# Nanobody mutations against a BC1872 family protein from Priestia

Target, a BC1872 family protein: MENKEIDRLIIDKVLELPYHETEWFGYWVVLKEGQLSTLFSPSSNIQDAWIVLEKFKEKDFLYTVQNQVGGNYEVSLTDWGGMCSTFRGVNESLPLAICQASLKAKGIEIN

Starting nanobody, numbered sequentially like the target: DVQLVESGGGLVQPGGSLRLSCAASESIFSLSNAAWYRQGPGEQRELVAVITSEGRTGYADSVKGRFTISRDNAKNMVYLLMSNLRPEDTAVYYCNRGFLTPWGQGTQVTVSS

Computed backbone of the complex, before any changes:
């Protein structure tokens, strides 16, 4: 799955915010009535990915971020307010590991 | 707590140039994507240019070839170099440095003969 589609799914399914697609390489998120944010690219930008992770913290998820032998990052999200399910993302890119765990928590698999 | 300060606007004749600057108070913004917007009289704020944290750029069709966005991460600055200015470029220009950053006051650019 390409990074642009991952970004779209994060905005649409995880953040549940209105957005606009641009011709060149990304999406803008609508933050207030008629206002646009800057480009939001959680699949490649760690600051944007961390915003996604903080949204789960606001919903009483517990999260971990840890490095692994071999250079990967593992991100886990655990829903303590529900069925206590744990959703994990593993990637050499921390932004992508965060996006993977986040989408799995919304029932969306990425390879 | 986070503050953005736009500067560099002014009155200029058609065909002229200006360089706008966007300063941020926190060095963490060197990791952010950034953009310039503009709002003309009675108009909605529109996207002008974008630069990613890695330096990739994009432009609205109305300014391609005339405007250049750039960044200096060591100084935590984002710039918009505007060349060959037209009366239609008259607007208040705003920078945005990330998803959670509030709008600044903007800087007025006026292009008139």
């Amino acid at each position: 799955m390409e990074n642009k589609e991952i970004d779209r799914l994060i905005i649409d399914k995880v953040l549940e915010l209105p957005y606009h697609e641009t011709e060149w390489f990304g999406y803008w998120v609508v933050l207030k009535e008629g206002q646009l944010s800057t480009l939001f690219s959680p699949s490649s930008n760690i600051q944007d990915a961390w915003i996604v992770l903080e949204k789960f913290k606001e919903k009483d998820f517990l999260y971990t971020v840890q490095n692994q032998v071999g250079g990967n990052y593992e991100v886990s999200l655990t829903d303590w307010g529900g069925m206590c399910s744990t959703f994990r993302g593993v990637n050499e890119s921390l932004p992508l590991a965060i996006c993977q765990a986040s989408l799995k928590a919304k029932g969306i698999e990425i390879n | 707590d986070v503050q953005l300060v736009e500067s560099g606007g002014g009155l200029v004749q058609p065909g002229g140039s200006l360089r706008l600057s966007c300063a941020a108070s926190e060095s963490i913004f060197s990791l952010s994507n950034a953009a310039w917007y503009r709002q003309g009289p009675g108009e909605q704020r529109e996207l002008v240019a974008v630069i990613t944290s890695e330096g990739r750029t994009g432009y609205a069709d109305s300014v391609k070839g005339r405007f250049t966005i750039s960044r200096d991460n060591a100084k935590n600055m984002v710039y918009l170099l505007m060349s060959n200015l037209r009366p239609e470029d008259t607007a208040v220009y705003y920078c945005n440095r990330g998803f959670l950053t509030p709008w600044g006051q903007g800087t007025q650019v006026t292009v008139s003969s």

Every structure and binding outcome here comes from computation, not experiment.

## Mutant 1: N33R

The starting nanobody cannot be placed reliably on the target, so its CDR1 residue Asn33 has no assignable contacts. What happens with a long, positively charged arginine here?

Result: N33R is predicted to bind worse, and the starting design remains the parent. The mutant's placement is also uncertain, so contacts cannot explain the difference.

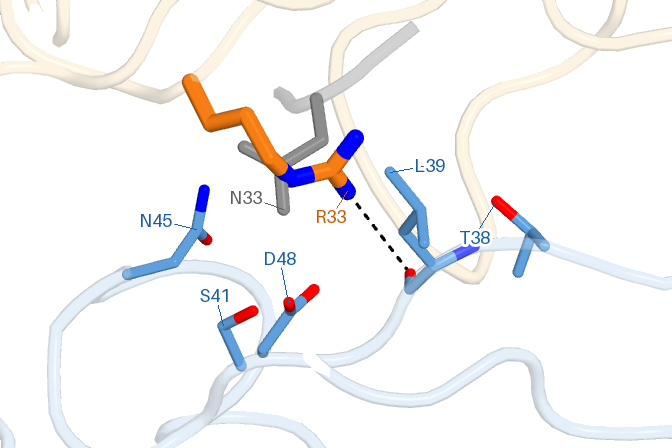
N33R with target Leu39, Ser41 and Asp48; in close-ups, the old side chain is gray, the new one orange and target residues blue. The close-ups each come from a single predicted structure, whose polar contacts are dashed; the text counts only contacts that most of the models share.

## Mutant 2: S53G

Ser53, in the binder's CDR2, likewise has no assignable contacts. What does removing its side chain do?

Result: S53G is predicted to improve binding and becomes the parent. The nanobody now takes a defined position, with Gly53 just grazing target Asn45. Glycine probably helps by making room or letting the loop bend, since it offers little contact itself.

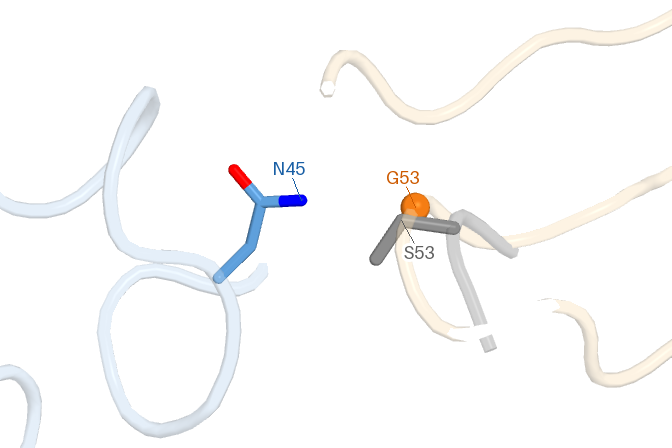
S53G with target Asn45.

## Mutant 3: N33F

In the new parent, binder Asn33 rests against target Leu39 and hydrogen bonds to that residue's backbone, as well as to target Ser41 and Asp48. How does phenylalanine fare here?

Result: The mutant is far less likely to bind, by the model, and is set aside. It has no dependable binding orientation. A phenyl ring cannot replace asparagine's hydrogen bonds, which probably leaves the target's polar groups without partners.

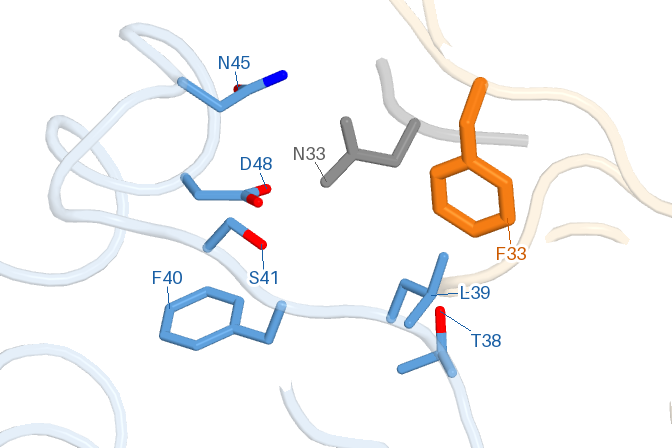
N33F with target Leu39, Ser41, Asn45 and Asp48.

## Mutant 4: S32Q and R56L

Binder Ser32, in CDR1, makes a backbone hydrogen bond to target Gln47, while Arg56, in CDR2, lies against target Phe25. What follows when they become glutamine and leucine?

Result: The pair is predicted to destabilize the complex severely, and neither mutation is kept. The model can no longer place the nanobody with confidence. Glutamine may crowd the CDR1 contact, but this mutant cannot separate the two effects.

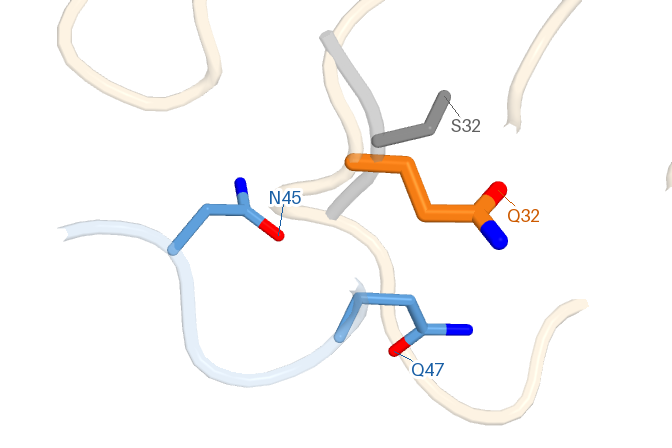
S32Q with target Asn45 and Gln47.

## Mutant 5: G53T

Binder Gly53 only brushes target Asn45. What is the effect of threonine, with its hydroxyl and methyl groups?

Result: G53T is expected to be a much weaker binder, so Gly53 stays. As with the original serine, no reliable arrangement emerges. Both observations suggest that this position needs glycine's small size or backbone freedom.

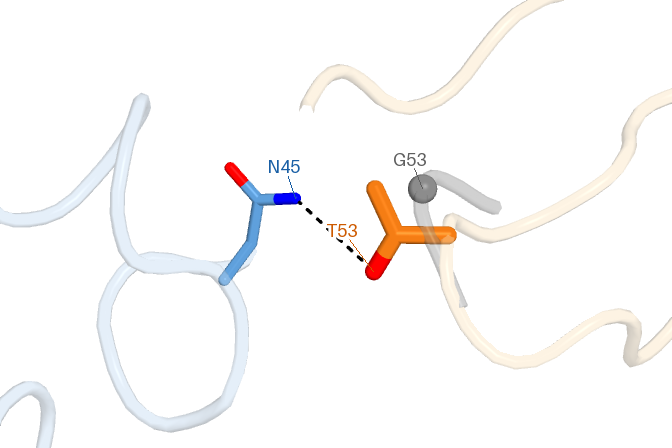
G53T with target Asn45.

## Mutant 6: N33I

Binder Asn33 hydrogen bonds to target Ser41, Asp48 and the Leu39 backbone. How does isoleucine, closer to it in size than phenylalanine but also nonpolar, compare?

Result: Binding is predicted to be far worse, and the parent is unchanged. The nanobody again lacks a settled position. With two differently shaped hydrophobic residues faring alike, lost hydrogen bonding is a likelier cause than bulk alone.

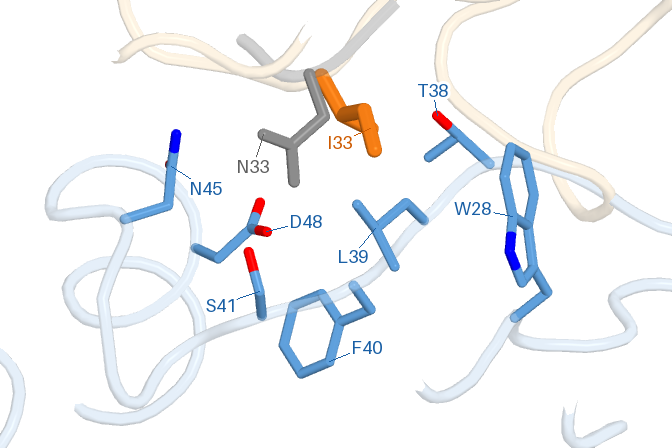
N33I, overlaid on the parent's pose, with target Leu39, Ser41 and Asp48.

## Mutant 7: S32W

Binder Ser32 meets target Gln47 through a backbone hydrogen bond. What does the large indole ring of tryptophan do here?

Result: S32W is predicted to impair binding greatly and is dropped. Its binding orientation is uncertain. A backbone contact needs close approach, which a bulky side chain may prevent. This would also fit mutant 4, where glutamine occupies this position.

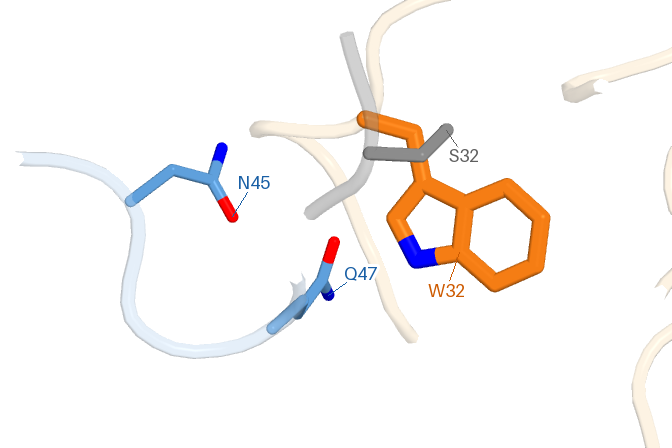
S32W with target Asn45 and Gln47.

## Mutant 8: R56A

Binder Arg56 lies against the ring of target Phe25. What happens when it is trimmed to alanine?

Result: The mutant is predicted to bind about as well as the parent, which keeps Arg56. Alanine still touches target Phe25, so arginine's length and charge appear dispensable. That points toward S32Q as the problem in mutant 4, although leucine at position 56 is never tested alone.

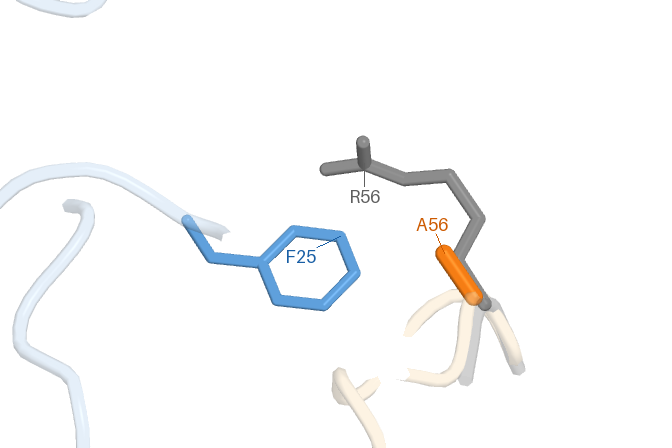
R56A with target Phe25.

## Mutant 9: G98L

Gly98, in the binder's CDR3, makes only glancing contact with target Thr38. How does adding a leucine side chain change things?

Result: By the model, G98L is much less likely to bind, and it is not carried forward. No trustworthy placement remains. Leucine may crowd the target strand around Thr38, or the loop may need a backbone shape that glycine adopts more easily.

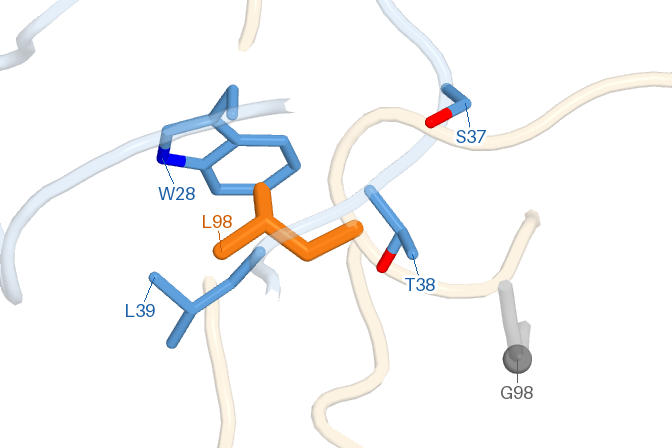
G98L, overlaid on the parent's pose, with target Ser37, Thr38 and Leu39.

## Mutant 10: N33H

Binder Asn33 contacts target Leu39, Ser41 and Asp48, all with hydrogen bonds. What about histidine, which is both aromatic and polar?

Result: N33H is predicted to stabilize the complex and becomes the parent. His33 keeps the hydrogen bonds to target Ser41 and Asp48 and lies against Leu39 and Asn45. The bond to the Leu39 backbone goes, as does a backbone hydrogen bond between binder Ile28 and target Gln47.

Histidine probably suits the site because it adds packing surface while still donating and accepting hydrogen bonds. Phenylalanine and isoleucine lack that polarity, and arginine may be too long.

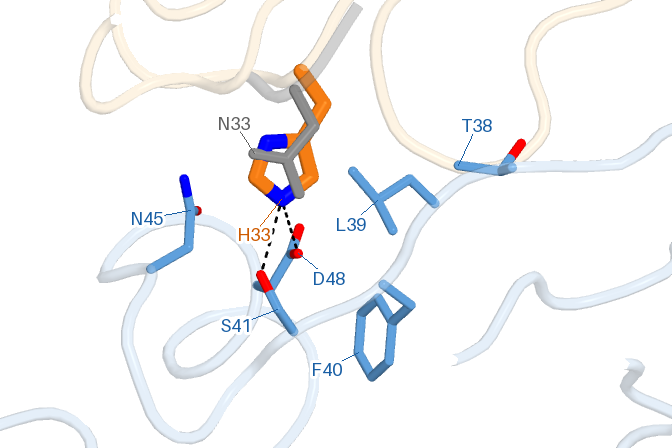
N33H with target Leu39, Ser41, Asn45 and Asp48.

## Mutant 11: T57N and G98R

Binder Thr57, in CDR2, skims target Phe25, and Gly98 skims target Thr38. What do asparagine and arginine, respectively, bring?

Result: This mutant is expected to be a weaker binder, so the parent stands. Asn57 still skims target Phe25, while Arg98 finds no consistent partner. Elsewhere, binder Phe99 gains contact with target Leu31, and binder Asp61 comes near target Glu23, another negative charge. Losing Gly98 may be the cost, as in mutant 9, but neither mutation is isolated.

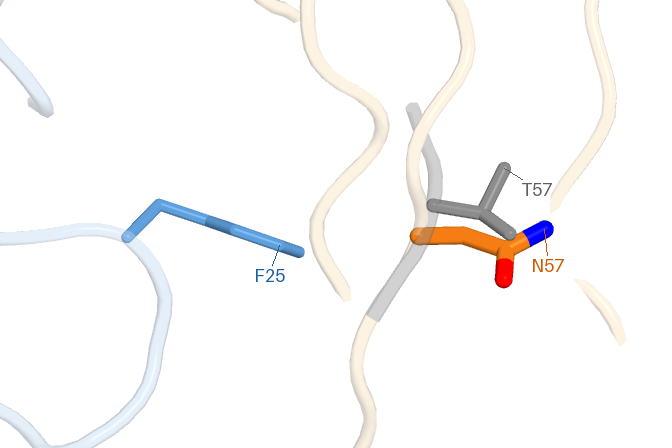
T57N with target Phe25.

## Mutant 12: L31H and F99L

Binder Leu31, in CDR1, makes a backbone hydrogen bond to target Asn45. Phe99, in CDR3, nestles against target Leu15, Phe40 and Ile51. How do histidine at 31 and leucine at 99 perform together?

Result: The pair is predicted to bind better, and both mutations enter the parent. His31 preserves the backbone bond. Leu99 keeps target Phe40 and Ile51 but trades Leu15 for Val29 and Thr38, and binder Leu100 now reaches Ile51. The smaller leucine may let CDR3 settle more snugly into this hydrophobic patch, though the gain cannot be assigned to either mutation.

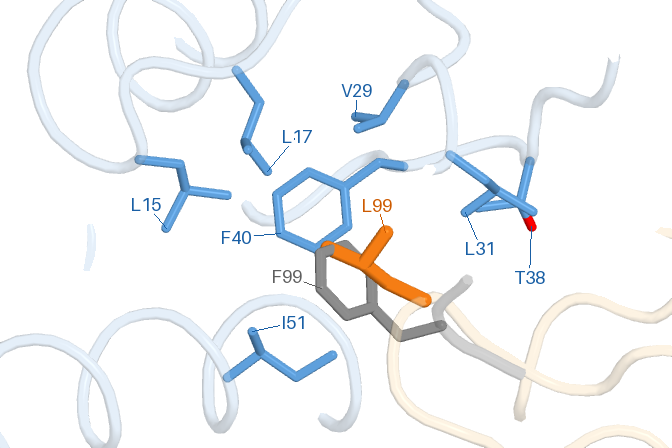
F99L with target Leu15, Val29, Thr38, Phe40 and Ile51.

## Mutant 13: H33N

Binder His33 now lies against target Leu39 and Asn45 and hydrogen bonds to Ser41. What does returning to asparagine do in this parent?

Result: Predicted binding is essentially unchanged, and His33 is retained. Asn33 touches target Leu39 and hydrogen bonds to Ser41 and Asp48, while binder Tyr59 gains a backbone hydrogen bond to target Trp24. Either polar residue seems to serve, so histidine's earlier advantage may depend on its surroundings.

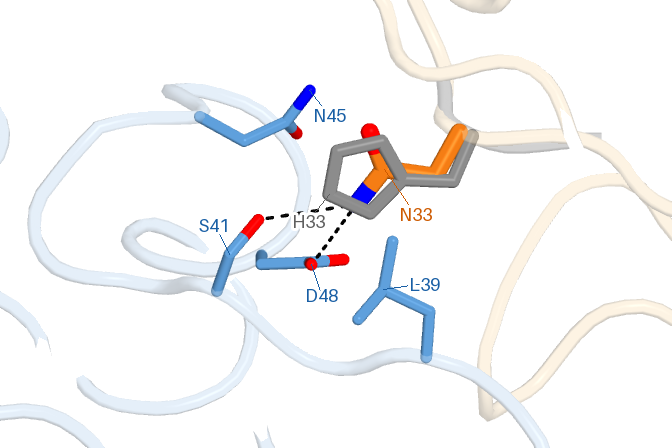
H33N with target Leu39, Ser41, Asn45 and Asp48.

## Mutant 14: T52L

Thr52, in the binder's CDR2, sits against target Phe25. How does the larger, more hydrophobic leucine do beside that ring?

Result: A large loss of binding is predicted, and Thr52 stays. The model finds no convincing position for the mutant. Although leucine generally pairs well with aromatic rings, this spot may require threonine's compact size or its hydroxyl.

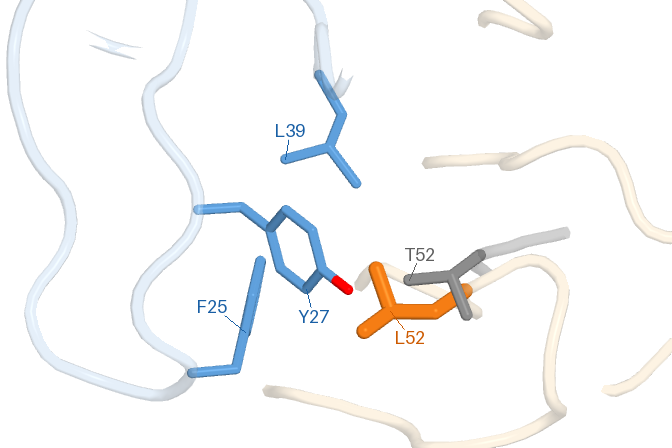
T52L with target Phe25, Tyr27 and Leu39.

## Mutant 15: N96K

Asn96, at the base of the binder's CDR3, hydrogen bonds to target Thr38. What comes of substituting the longer, charged lysine?

Result: N96K is expected to be a stronger binder and becomes the parent. Lys96 gives up the hydrogen bond and lies against target Leu31 and Thr38. Binder His33 also gains packing with target Ser41, binder Val50 meets target Leu39, and the backbone bond between binder Tyr59 and target Trp24 appears. With no salt bridge evident, the benefit probably comes from lysine's long hydrocarbon stem and a closer overall fit.

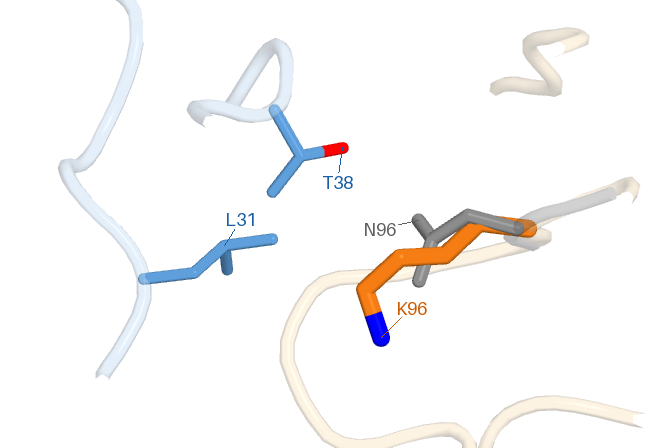
N96K with target Leu31 and Thr38.

## Mutant 16: L100G

Leu100, in the binder's CDR3, covers Ile51 on a target helix. What is the effect of replacing it with glycine?

Result: The complex is predicted to be strongly destabilized, so the parent keeps Leu100. Gly100 has no lasting target contact. Packing also disappears between binder His33 and target Ser41, and between binder Lys96 and target Leu31. The leucine probably serves as a hydrophobic anchor that helps seat other parts of the interface.

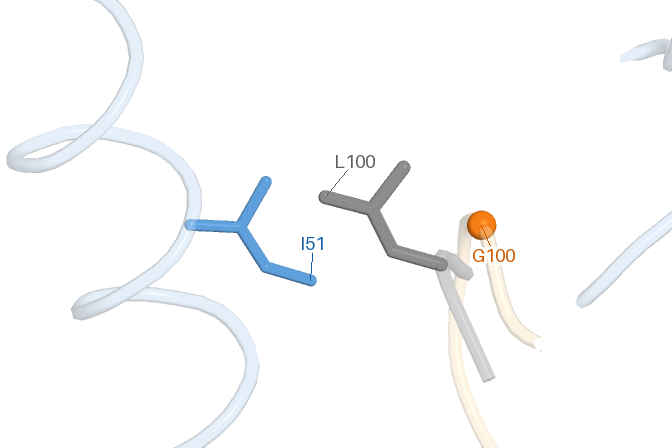
L100G with target Ile51.

## Mutant 17: T52I

Binder Thr52 rests on target Phe25. How does isoleucine, which shares threonine's branching but has no hydroxyl, fare?

Result: T52I is predicted to bind far worse and is discarded. Ile52 touches both target Phe25 and Leu39, but binder Val50 loses Leu39, and binder Tyr59 loses its backbone bond to target Trp24. As with leucine, a larger nonpolar side chain seems to disturb the fit of CDR2, though the missing hydroxyl could also matter.

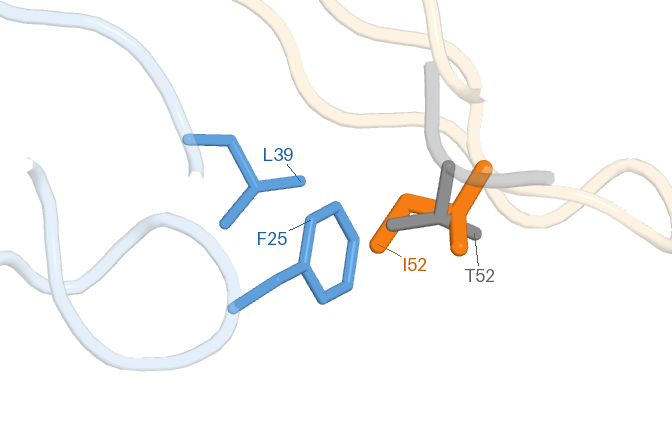
T52I with target Phe25 and Leu39.

## What the predictions favor against this target

The best design is mutant 15, which carries L31H, N33H, S53G, N96K and F99L. It is predicted to bind far better than the starting nanobody, with a confidently modelled interface.

Final sequence: DVQLVESGGGLVQPGGSLRLSCAASESIFSHSHAAWYRQGPGEQRELVAVITGEGRTGYADSVKGRFTISRDNAKNMVYLLMSNLRPEDTAVYYCKRGLLTPWGQGTQVTVSS

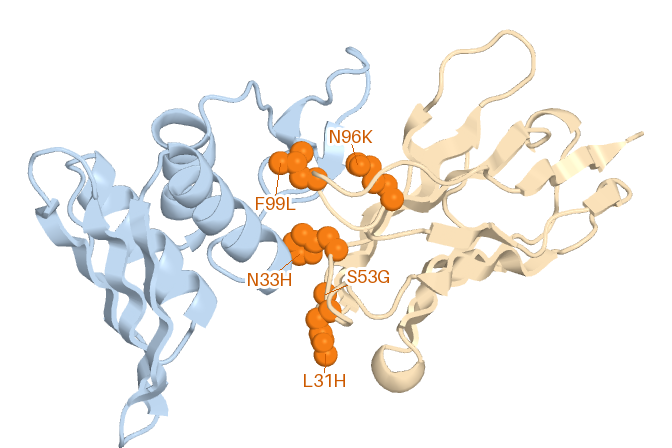
The whole final complex, with the target pale blue, the binder pale orange and side chains that differ from the start as orange spheres.

In CDR1, the predictions favor histidine or asparagine at binder position 33, able to hydrogen bond to target Ser41 while touching Leu39. Binder Phe29 and His31 make backbone hydrogen bonds to target Gln47 and Asn45, respectively, and position 32 seems to need a small residue such as serine.

In CDR3, they favor aliphatic packing: binder Leu99 against target Val29, Thr38 and Phe40, Leu100 against target Ile51, and the stem of Lys96 against target Leu31 and Thr38. Glycine is preferred at binder position 98.

In CDR2, they favor compact Thr52 beside target Phe25 and glycine at 53, while position 56 accepts arginine or alanine. Binder Leu47 and Val50 cover target Trp24 and Trp28, and framework Tyr37, Arg45 and Trp103 surround target Leu36, although no mutant tests these contacts.

The changes to avoid in the binder, by these predictions, are nonpolar residues or arginine at 33, bulk at 32, larger hydrophobic residues at 52, side chains at 53 or 98, and removal of the Leu100 side chain.